User: This site poses a mixed chemical problem: a short helix shows acidic side chains beside greasy ones, a strand and loops offer exposed backbone, and a flexible tail alternates in charge. The target is a Trm112 family protein from a Planctomycetales bacterium, and the binder is a nanobody. Both chains are numbered sequentially from the first residue shown.
Target: MDDQWLATLRCPVSGQNLRRMTGDEHRALNEQIVAGTVFTRVGTRVQQPIDDGLCTLDGNWLYPIVAAIPQLVAAEAIELTARQSASPPVPDNSMKEVRER
Starting nanobody: DVQLVESGGGSVQAGGSLRLSCAASGKTFTIRLMGWFRQAPGKEREGVAAGDRNSGKLYYADSVKGRFTVSLDNAENTVYLQMNSLKPEDTALYYCAAALFQLTPRSGPSRYNYWGQGTQVTVSS

Here is the predicted structure of the unmutated complex.
């Protein structure tokens, strides 16, 4: 799959352009798939590590590549945005929003 | 895939101010969080402040609320830490950290995938 062919593909959920996931992203995603915490847009748990994938430029949606064919199916889109309550990124669980400051 | 470089550390008197900067390079479009940790001699590394690049939400440790401000410049792939009303107990090696997406609950340093080398902040009484 080359860059010119990839430029013709669009996310079936958001209409965004797609890019290949990086090696670091691939490793991080598969670790979380093994942990059983990765889900599709419709709530199906992803059960197997993936070999490759395309994600939206905003990084919210991912589509597996299977046998060199991108699986561009809206219902099967892997959601990369946590919907569950996530731990805060710093240790003391102070959740104040301070954007006005 | 991502490298972080801190700057802006130094020595100040108690009550003074410093501004830290951290620039990310490489595949920076993959980064969801950028933030700051610190480690004083003989202590565990602790979180200071962080920002979520997607939502814009900012987080602070209780010990720095009202005194420190974290800000993100997504166009420059840079996170800043404005430190005001500095106290001797703020003396530490300050690290920039960055994280990819996270779908499982994790907190503290283990949430972060990339680390800078650190910049020293020293606050004398």
């Amino acid at each position: 799959m080359d860059d010119q062919w990839l430029a013709t593909l669009r996310c079936p959920v958001s209409g965004q352009n797609l890019r290949r996931m990086t090696g670091d992203e691939h490793r991080a995603l598969n670790e979380q798939i093994v942990a059983g915490t990765v889900f599709t847009r419709v709530g199906t748990r992803v059960q197997q590590p993936i070999d490759d994938g395309l994600c939206t430029l905003d990084g919210n949606w991912l589509y597996p590549i299977v046998a060199a064919i991108p699986q561009l199916v809206a219902a099967e889109a892997i959601e990369l945005t946590a919907r569950q309550s996530a731990s805060p990124p710093v240790p003391d669980n102070s959740m104040k929003e301070v954007r006005e400051r | 895939d991502v490298q972080l470089v801190e700057s802006g550390g130094g020595s100040v008197q108690a009550g003074g101010s410093l501004r830290l900067s951290c620039a990310a390079s490489g595949k920076t479009f993959t980064i969801r969080l950028m933030g700051w940790f610190r480690q004083a001699p003989g202590k565990e590394r602790e979180g200071v402040a962080a920002g979520d690049r997607n939502s814009g939400k900012l987080y602070y440790a209780d010990s720095v609320k009202g005194r420190f401000t974290v800000s993100l410049d997504n166009a420059e792939n840079t996170v800043y830490l404005q430190m005001n009303s500095l106290k001797p107990e703020d003396t530490a090696l300050y690290y920039c950290a960055a994280a990819l997406f996270q779908l499982t609950p994790r907190s503290g340093p283990s949430r972060y995938n990339y680390w800078g080398q650190g910049t020293q902040v020293t606050v004398s009484s």
How far can the effects you describe be trusted?

Model: Structures and outcomes alike are computed, not measured: they are likely, but nobody has verified them. In the starting model, CDR3 does much of the work. Its Leu100 and Phe101 meet the target's helix around Asp24, Glu25, Ala28 and Leu29, while Leu103 reaches Gln32, Val38 and Leu80.

User: Start with Leu100 in CDR3, then. What does Leu100Phe do?

Model: It comes out behind in the prediction, so the starting design remains the parent sequence. Leu100 lies against the target's Asp24 and Glu25. With phenylalanine there, the model gives no placement reliable enough to read contacts from. The larger ring may fit poorly in this context, but the contacts can't confirm that.

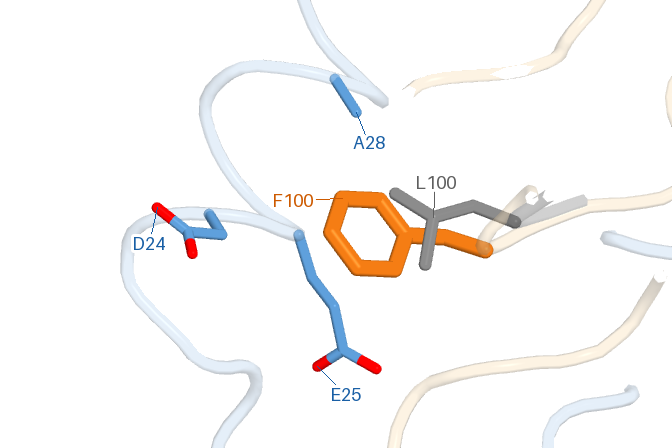
Leu100Phe, with the old side chain in gray, the new one in orange, and the target's Asp24, Glu25 and Ala28 in blue. Each close-up shows one of several predicted models, with close polar atoms joined by dashes; the text follows the consensus of the predictions, so the two can differ.

User: Further along CDR3, Gly108 only grazes the target's Pro89. What about Gly108Asp?

Model: Computed binding goes up by a large margin, and this variant becomes the parent sequence. Yet Asp108 itself has no steady contact with the target. Instead, the whole pose shifts. The binder's Ala50 now meets Met95, Lys57 meets Glu97 and Tyr59 meets Lys96, all on the target's tail. Asp1 loses its contact with Asp24, and Tyr59 leaves Pro89. Lysine facing glutamate is a favorable charge match, which may contribute, but the contacts don't show how Asp108 causes the shift.

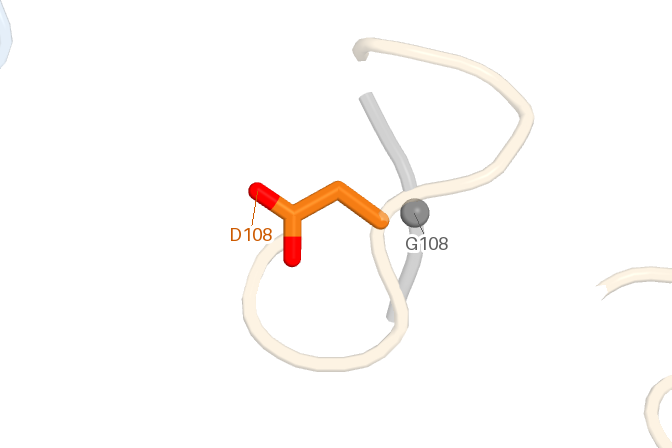
Gly108Asp, with the old binder laid onto the new pose; no target residue is close enough to be drawn.

User: Ala50, in CDR2, now touches the target's Met95. Does Ala50Ile make more of that?

Model: No, the mutation is predicted to be strongly damaging, and the parent sequence stands. Ile50 still touches Met95, so the local contact survives. The losses are in CDR3: Gln102 gives up its backbone pairing with Leu80, its contact with Thr81 and its side-chain hydrogen bond to the backbone of Ala82. Pro105 gains only a contact with Asp92. The extra bulk of isoleucine may be what disturbs the fit.

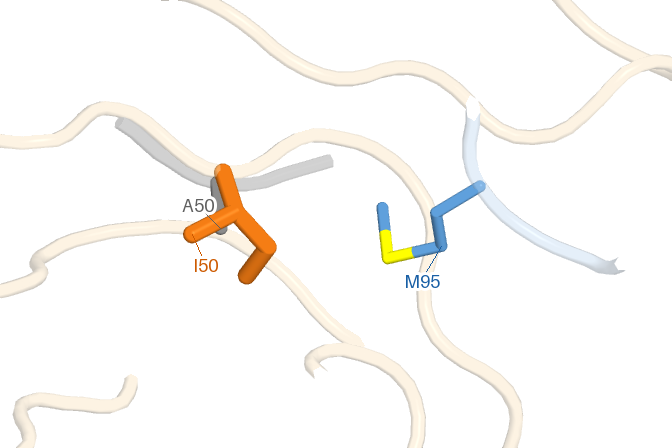
Ala50Ile, beside the target's Met95.

User: Now two CDR3 changes together: Leu100His+Arg111Phe. Leu100 sits by Asp24 and Glu25, and Arg111 hydrogen-bonds to the target's Gln32.

Model: This pair is expected to reduce affinity severely, so it isn't carried forward. Neither new side chain has a reliable placement. Phenylalanine can't replace the side-chain hydrogen bond that Arg111 makes to Gln32, which is a plausible part of the loss. With both positions changed at once, though, the blame can't be divided.

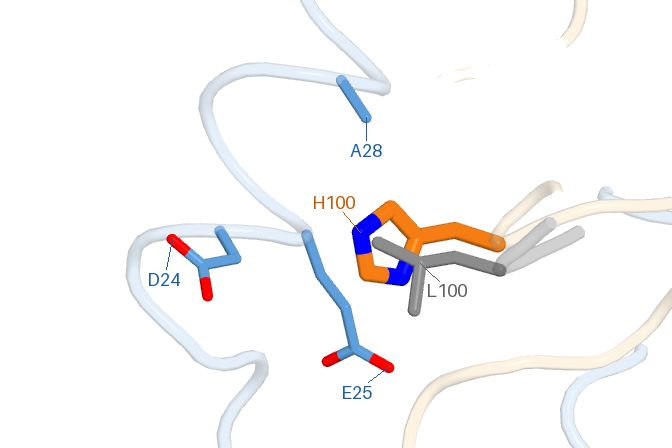
Leu100His from the double variant, near the target's Asp24, Glu25 and Ala28.

User: Leu103, also in CDR3, touches Gln32, Leu80 and Thr81 and pairs through its backbone with Leu80. What happens with Leu103Phe?

Model: The variant comes out ahead in the prediction and becomes the new parent sequence. Phe103 keeps the backbone pairing and the contacts with Gln32 and Leu80, and it adds Leu29 and Val38 while giving up Thr81. Nearby, Arg111 gains a packing contact with Gln32, but Gln102 loses its hydrogen bond to the backbone of Ala82. The likely gain is the larger greasy surface that phenylalanine offers to Leu29, Val38 and Leu80.

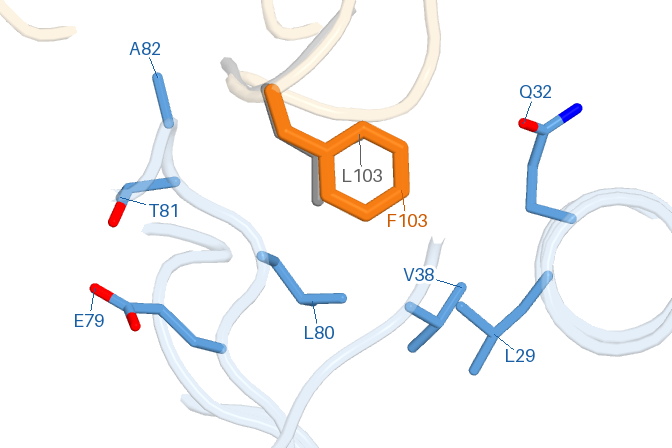
Leu103Phe, among the target's Leu29, Gln32, Val38, Glu79, Leu80, Thr81 and Ala82.

User: Next, Asn54Arg+Gln102Tyr. Asn54, in CDR2, hydrogen-bonds through its side chain to the backbone of Asp58, and Gln102, in CDR3, pairs with Leu80 and touches Thr81.

Model: Computed binding goes down sharply, and the parent sequence is kept. The model places neither replacement with confidence, so no new contacts can be described. Tyrosine is much bulkier than glutamine and may not suit the space beside Thr81. That is only a possibility, because the two mutations aren't tested apart here.

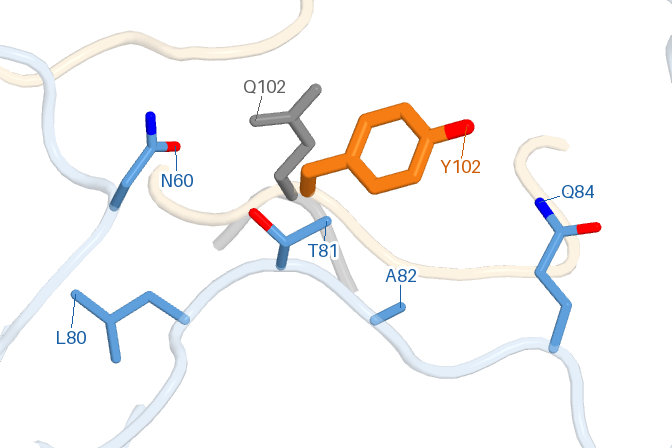
Gln102Tyr from the double variant, near the target's Asn60, Leu80, Thr81, Ala82 and Gln84.

User: And Arg106Gly+Arg111Phe? Both positions are in CDR3. Arg106 forms a salt bridge with the target's Asp92, and Arg111 bonds to and packs against Gln32.

Model: The pair is predicted to be highly damaging and is dropped. Gly106 has no side chain to hold Asp92 and only grazes Met95. Phe111 still lies against Gln32 but no longer hydrogen-bonds to it. Gln102 shifts its backbone pairing from Leu80 to Ala82 and leaves Thr81, while Arg32 loses its hydrogen bond to the backbone of Asp58. New contacts from Phe37 to Met95 and Asp62 to Lys96 don't make up for this. Lost charge pairing is a reasonable suspect, though the two mutations can't be separated.

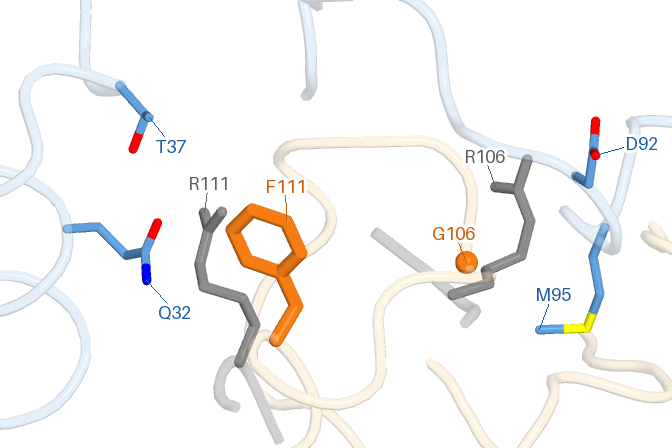
Arg106Gly+Arg111Phe, near the target's Gln32, Thr37, Asp92 and Met95.

User: Consider Asn54Lys+Leu100Phe, which changes CDR2 by Asp58 and CDR3 by Asp24 and Glu25.

Model: Together they are predicted to be advantageous, and the double variant becomes the parent sequence. Lys54 trades asparagine's hydrogen bond to the backbone of Asp58 for packing against that residue, where opposite charges may help. Phe100 keeps Asp24 and Glu25 and extends to Ala28. Gln102 regains its hydrogen bond to the backbone of Ala82, which Phe103 now touches as well, while Tyr114 loses its packing against Asp24. Leu100Phe alone falls behind in the starting design, so its value seems to depend on context, and neither mutation can claim the gain.

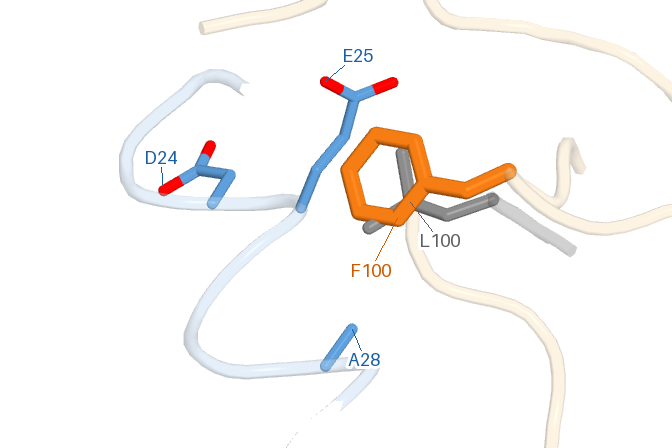
Leu100Phe from the double variant, near the target's Asp24, Glu25 and Ala28.

User: What if Gln102 in CDR3 becomes charged, as Gln102Arg?

Model: The mutation is expected to reduce affinity, so the parent sequence remains. Arg102 keeps the backbone pairing with Leu80 and the contact with Thr81. What disappears is the side-chain hydrogen bond to the backbone of Ala82, along with Phe103's contact with Ala82. The longer, charged side chain appears to be a poorer match here than glutamine.

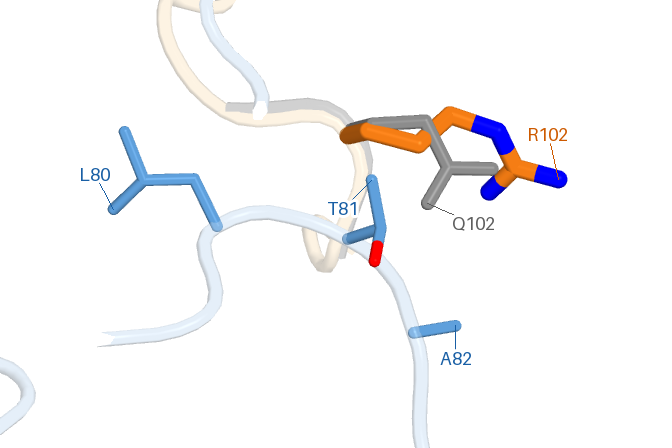
Gln102Arg, near the target's Leu80, Thr81 and Ala82.

User: Phe29, in CDR1, rests against the target's Arg19 and Thr22. Does Phe29Tyr matter?

Model: Hardly: computed binding is about level, and the parent sequence is retained. Tyr29 touches the same two residues. Both side chains are aromatic and similar in size, which fits the neutral result.

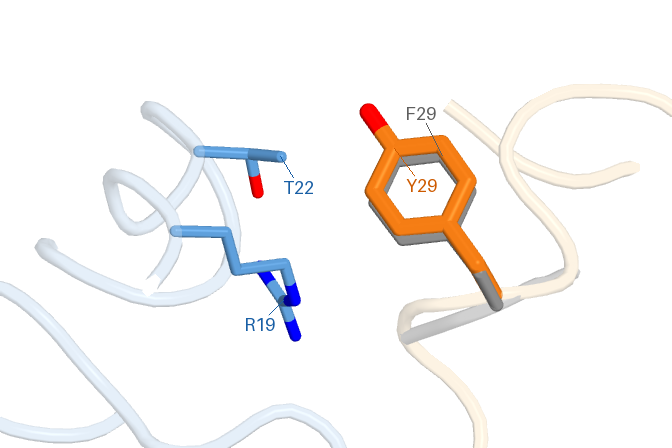
Phe29Tyr, beside the target's Arg19 and Thr22.

User: Lys57, in CDR2, has a salt bridge with Glu97. What does Lys57Tyr do?

Model: It is predicted to be tolerated, with no real change, so lysine stays in the parent sequence. Tyr57 loses the salt bridge but still packs against Glu97 and adds Arg99. Ala50 loses Met95, and Ser107 loses its hydrogen bond to the backbone of Met95. Tyrosine's broad aromatic surface may offset the missing charge.

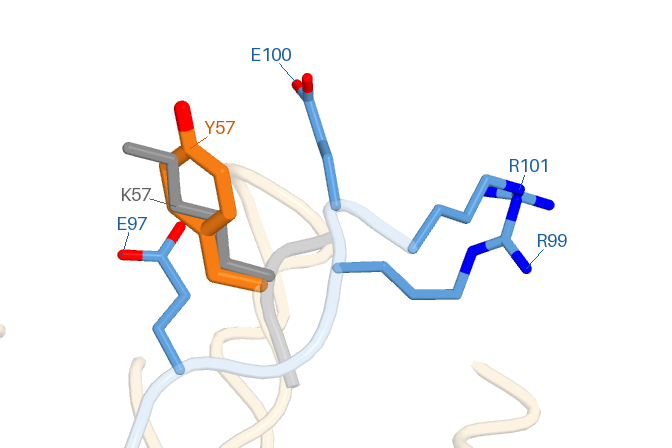
Lys57Tyr, near the target's Glu97, Arg99, Glu100 and Arg101.

User: Thr30, in CDR1, lies against Glu25. How does Thr30Ile fare?

Model: It comes out behind in the prediction, and threonine is kept. The listed contact is unchanged, since Ile30 also lies against Glu25. A purely greasy side chain is probably less at home beside an acid than threonine, which carries a hydroxyl.

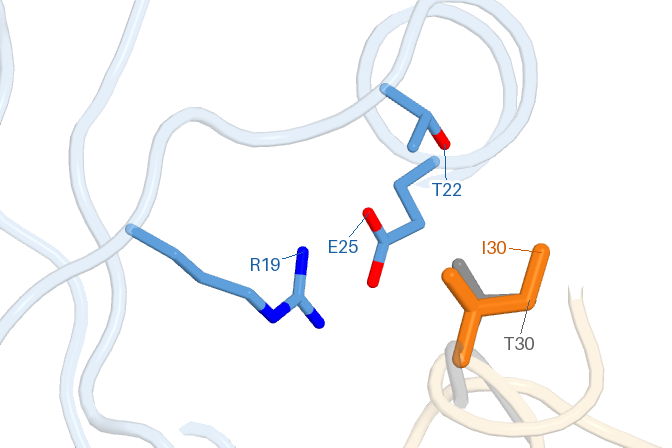
Thr30Ile, near the target's Arg19, Thr22 and Glu25.

User: Arg32, also in CDR1, hydrogen-bonds to the backbone of Asp58 and to Asn60. What about Arg32Ile?

Model: Computed binding drops steeply, and the parent sequence is unchanged. Ile32 has no dependable placement. Its hydrocarbon side chain can't form either of arginine's hydrogen bonds, which likely accounts for at least part of the loss.

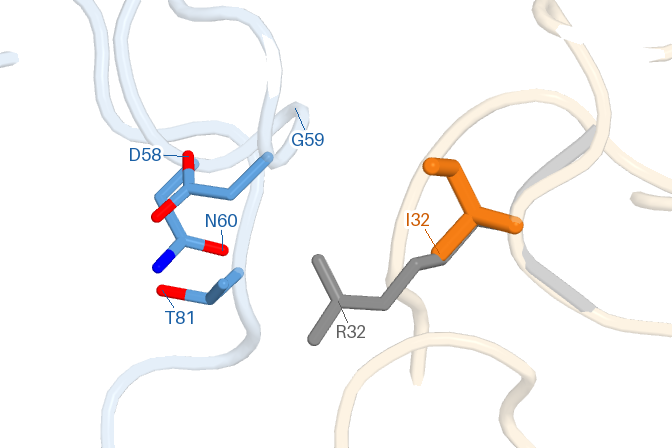
Arg32Ile, laid onto the earlier design's pose, near the target's Asp58, Gly59, Asn60 and Thr81.

User: In the current parent sequence, Arg106 of CDR3 lies against Met95. Could an aromatic do that job, as in Arg106Trp?

Model: The prediction says no: this variant falls far behind and is set aside. Trp106 isn't placed confidently, so its contact with Met95 can't be assumed. Tryptophan is bulky and uncharged, and either property could be at fault.

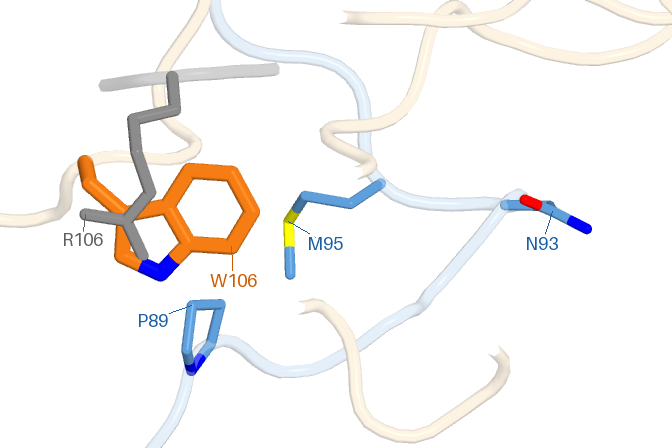
Arg106Trp, near the target's Pro89, Asn93 and Met95.

User: Asn113, near the end of CDR3, only skims Ala28. What does Asn113Leu bring?

Model: A large predicted loss, despite more contact, so asparagine remains. Leu113 now presses against Asp24, and Pro105 gains Pro91. Placing a greasy side chain against a charged one is a likely part of the problem, though the contacts alone don't explain so large a drop.

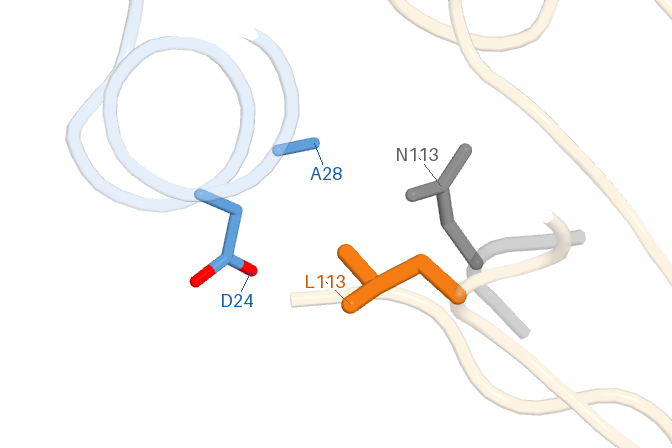
Asn113Leu, near the target's Asp24 and Ala28.

User: Then Phe101Thr+Arg106Leu, both in CDR3. Phe101 covers Ala28, Leu29 and Leu80, and Arg106 touches Met95.

Model: The pair is expected to reduce affinity greatly, and the parent sequence stays as it was. Neither new residue has a trustworthy position. Threonine offers much less greasy surface than phenylalanine for that patch, which could explain some of the loss, but the share due to Arg106Leu is unknown.

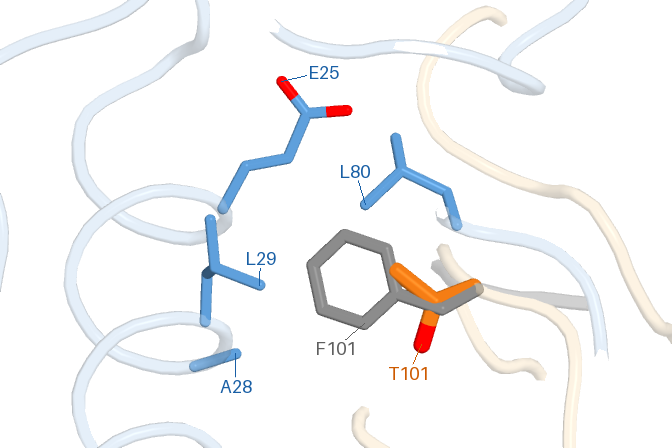
Phe101Thr from the double variant, laid onto the earlier design's pose, near the target's Glu25, Ala28, Leu29 and Leu80.

User: What of a gentler change at the same CDR3 position, Phe101Tyr?

Model: It also lowers computed binding, though less severely, and phenylalanine is kept. Tyr101 still covers Ala28, Leu29 and Leu80, and its side chain even gains a hydrogen bond to the backbone of Glu25. The added polarity may cost more in this greasy setting than the new bond returns.

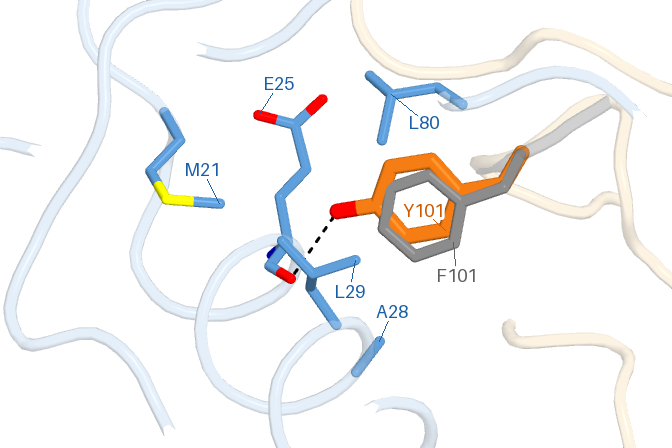
Phe101Tyr, near the target's Met21, Glu25, Ala28, Leu29 and Leu80.

User: And Lys27Leu, in CDR1, where lysine just brushes Thr22?

Model: No meaningful change is predicted, so the parent sequence stays. Leu27 brushes Thr22 just as lightly. A side chain with so little contact has little to lose.

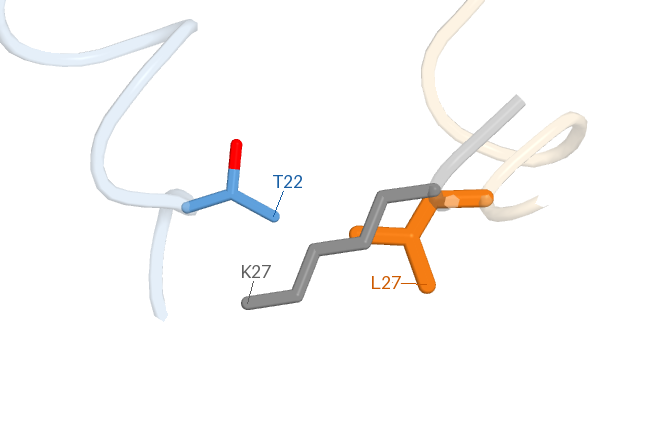
Lys27Leu, beside the target's Thr22.

User: Which sequence is the best overall, then?

Model: It is the starting nanobody with Gly108Asp, Leu103Phe, Asn54Lys and Leu100Phe, predicted to bind far better than the start.
Best design: DVQLVESGGGSVQAGGSLRLSCAASGKTFTIRLMGWFRQAPGKEREGVAAGDRKSGKLYYADSVKGRFTVSLDNAENTVYLQMNSLKPEDTALYYCAAAFFQFTPRSDPSRYNYWGQGTQVTVSS

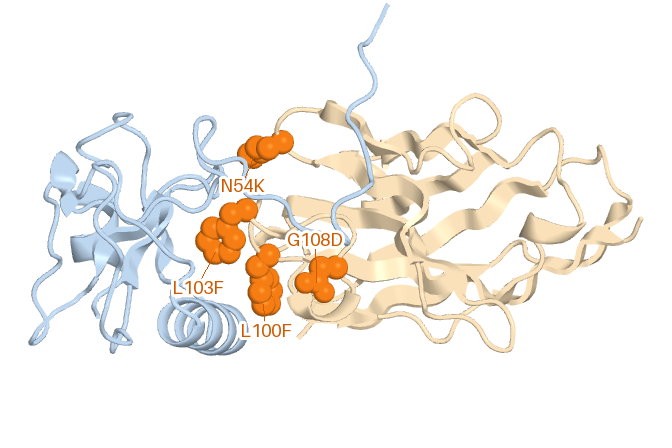
The whole final complex, with the target in pale blue, the binder in pale orange, and the side chains that differ from the start as orange spheres.

User: What does this target want from a binder?

Model: The predictions favor an aromatic CDR3 core. Phe101 covers Ala28, Leu29 and Leu80, and even tyrosine is worse there. Phe103 does better than leucine by reaching across Leu29, Val38 and Leu80. Phe100 suits the helix in the final setting, but not in the starting one.

Around that core, they favor side chains that can hydrogen-bond or carry positive charge. Arg32 holds the Asp58 and Asn60 loop, and Gln102 bonds to the backbone of Ala82, where arginine is worse. Lys54 lies by Asp58, though its own contribution is untested. Arg106 looks valuable: tryptophan fails there alone, and glycine and leucine fail in pairs. Arg111 probably matters for Gln32, but phenylalanine is tried there only alongside other mutations.

Along the tail, Ala50 should stay small beside Met95. Lys57 pairs with Glu97, though tyrosine is predicted to serve equally well. Positions 27 and 29 tolerate the swaps tried.

What to avoid is greasy side chains at Thr30 and Asn113, near the helix's acids, and extra bulk at Ala50. Gly108Asp adds a caution: a mutation can improve the prediction greatly without touching the target, so counting new contacts is not enough.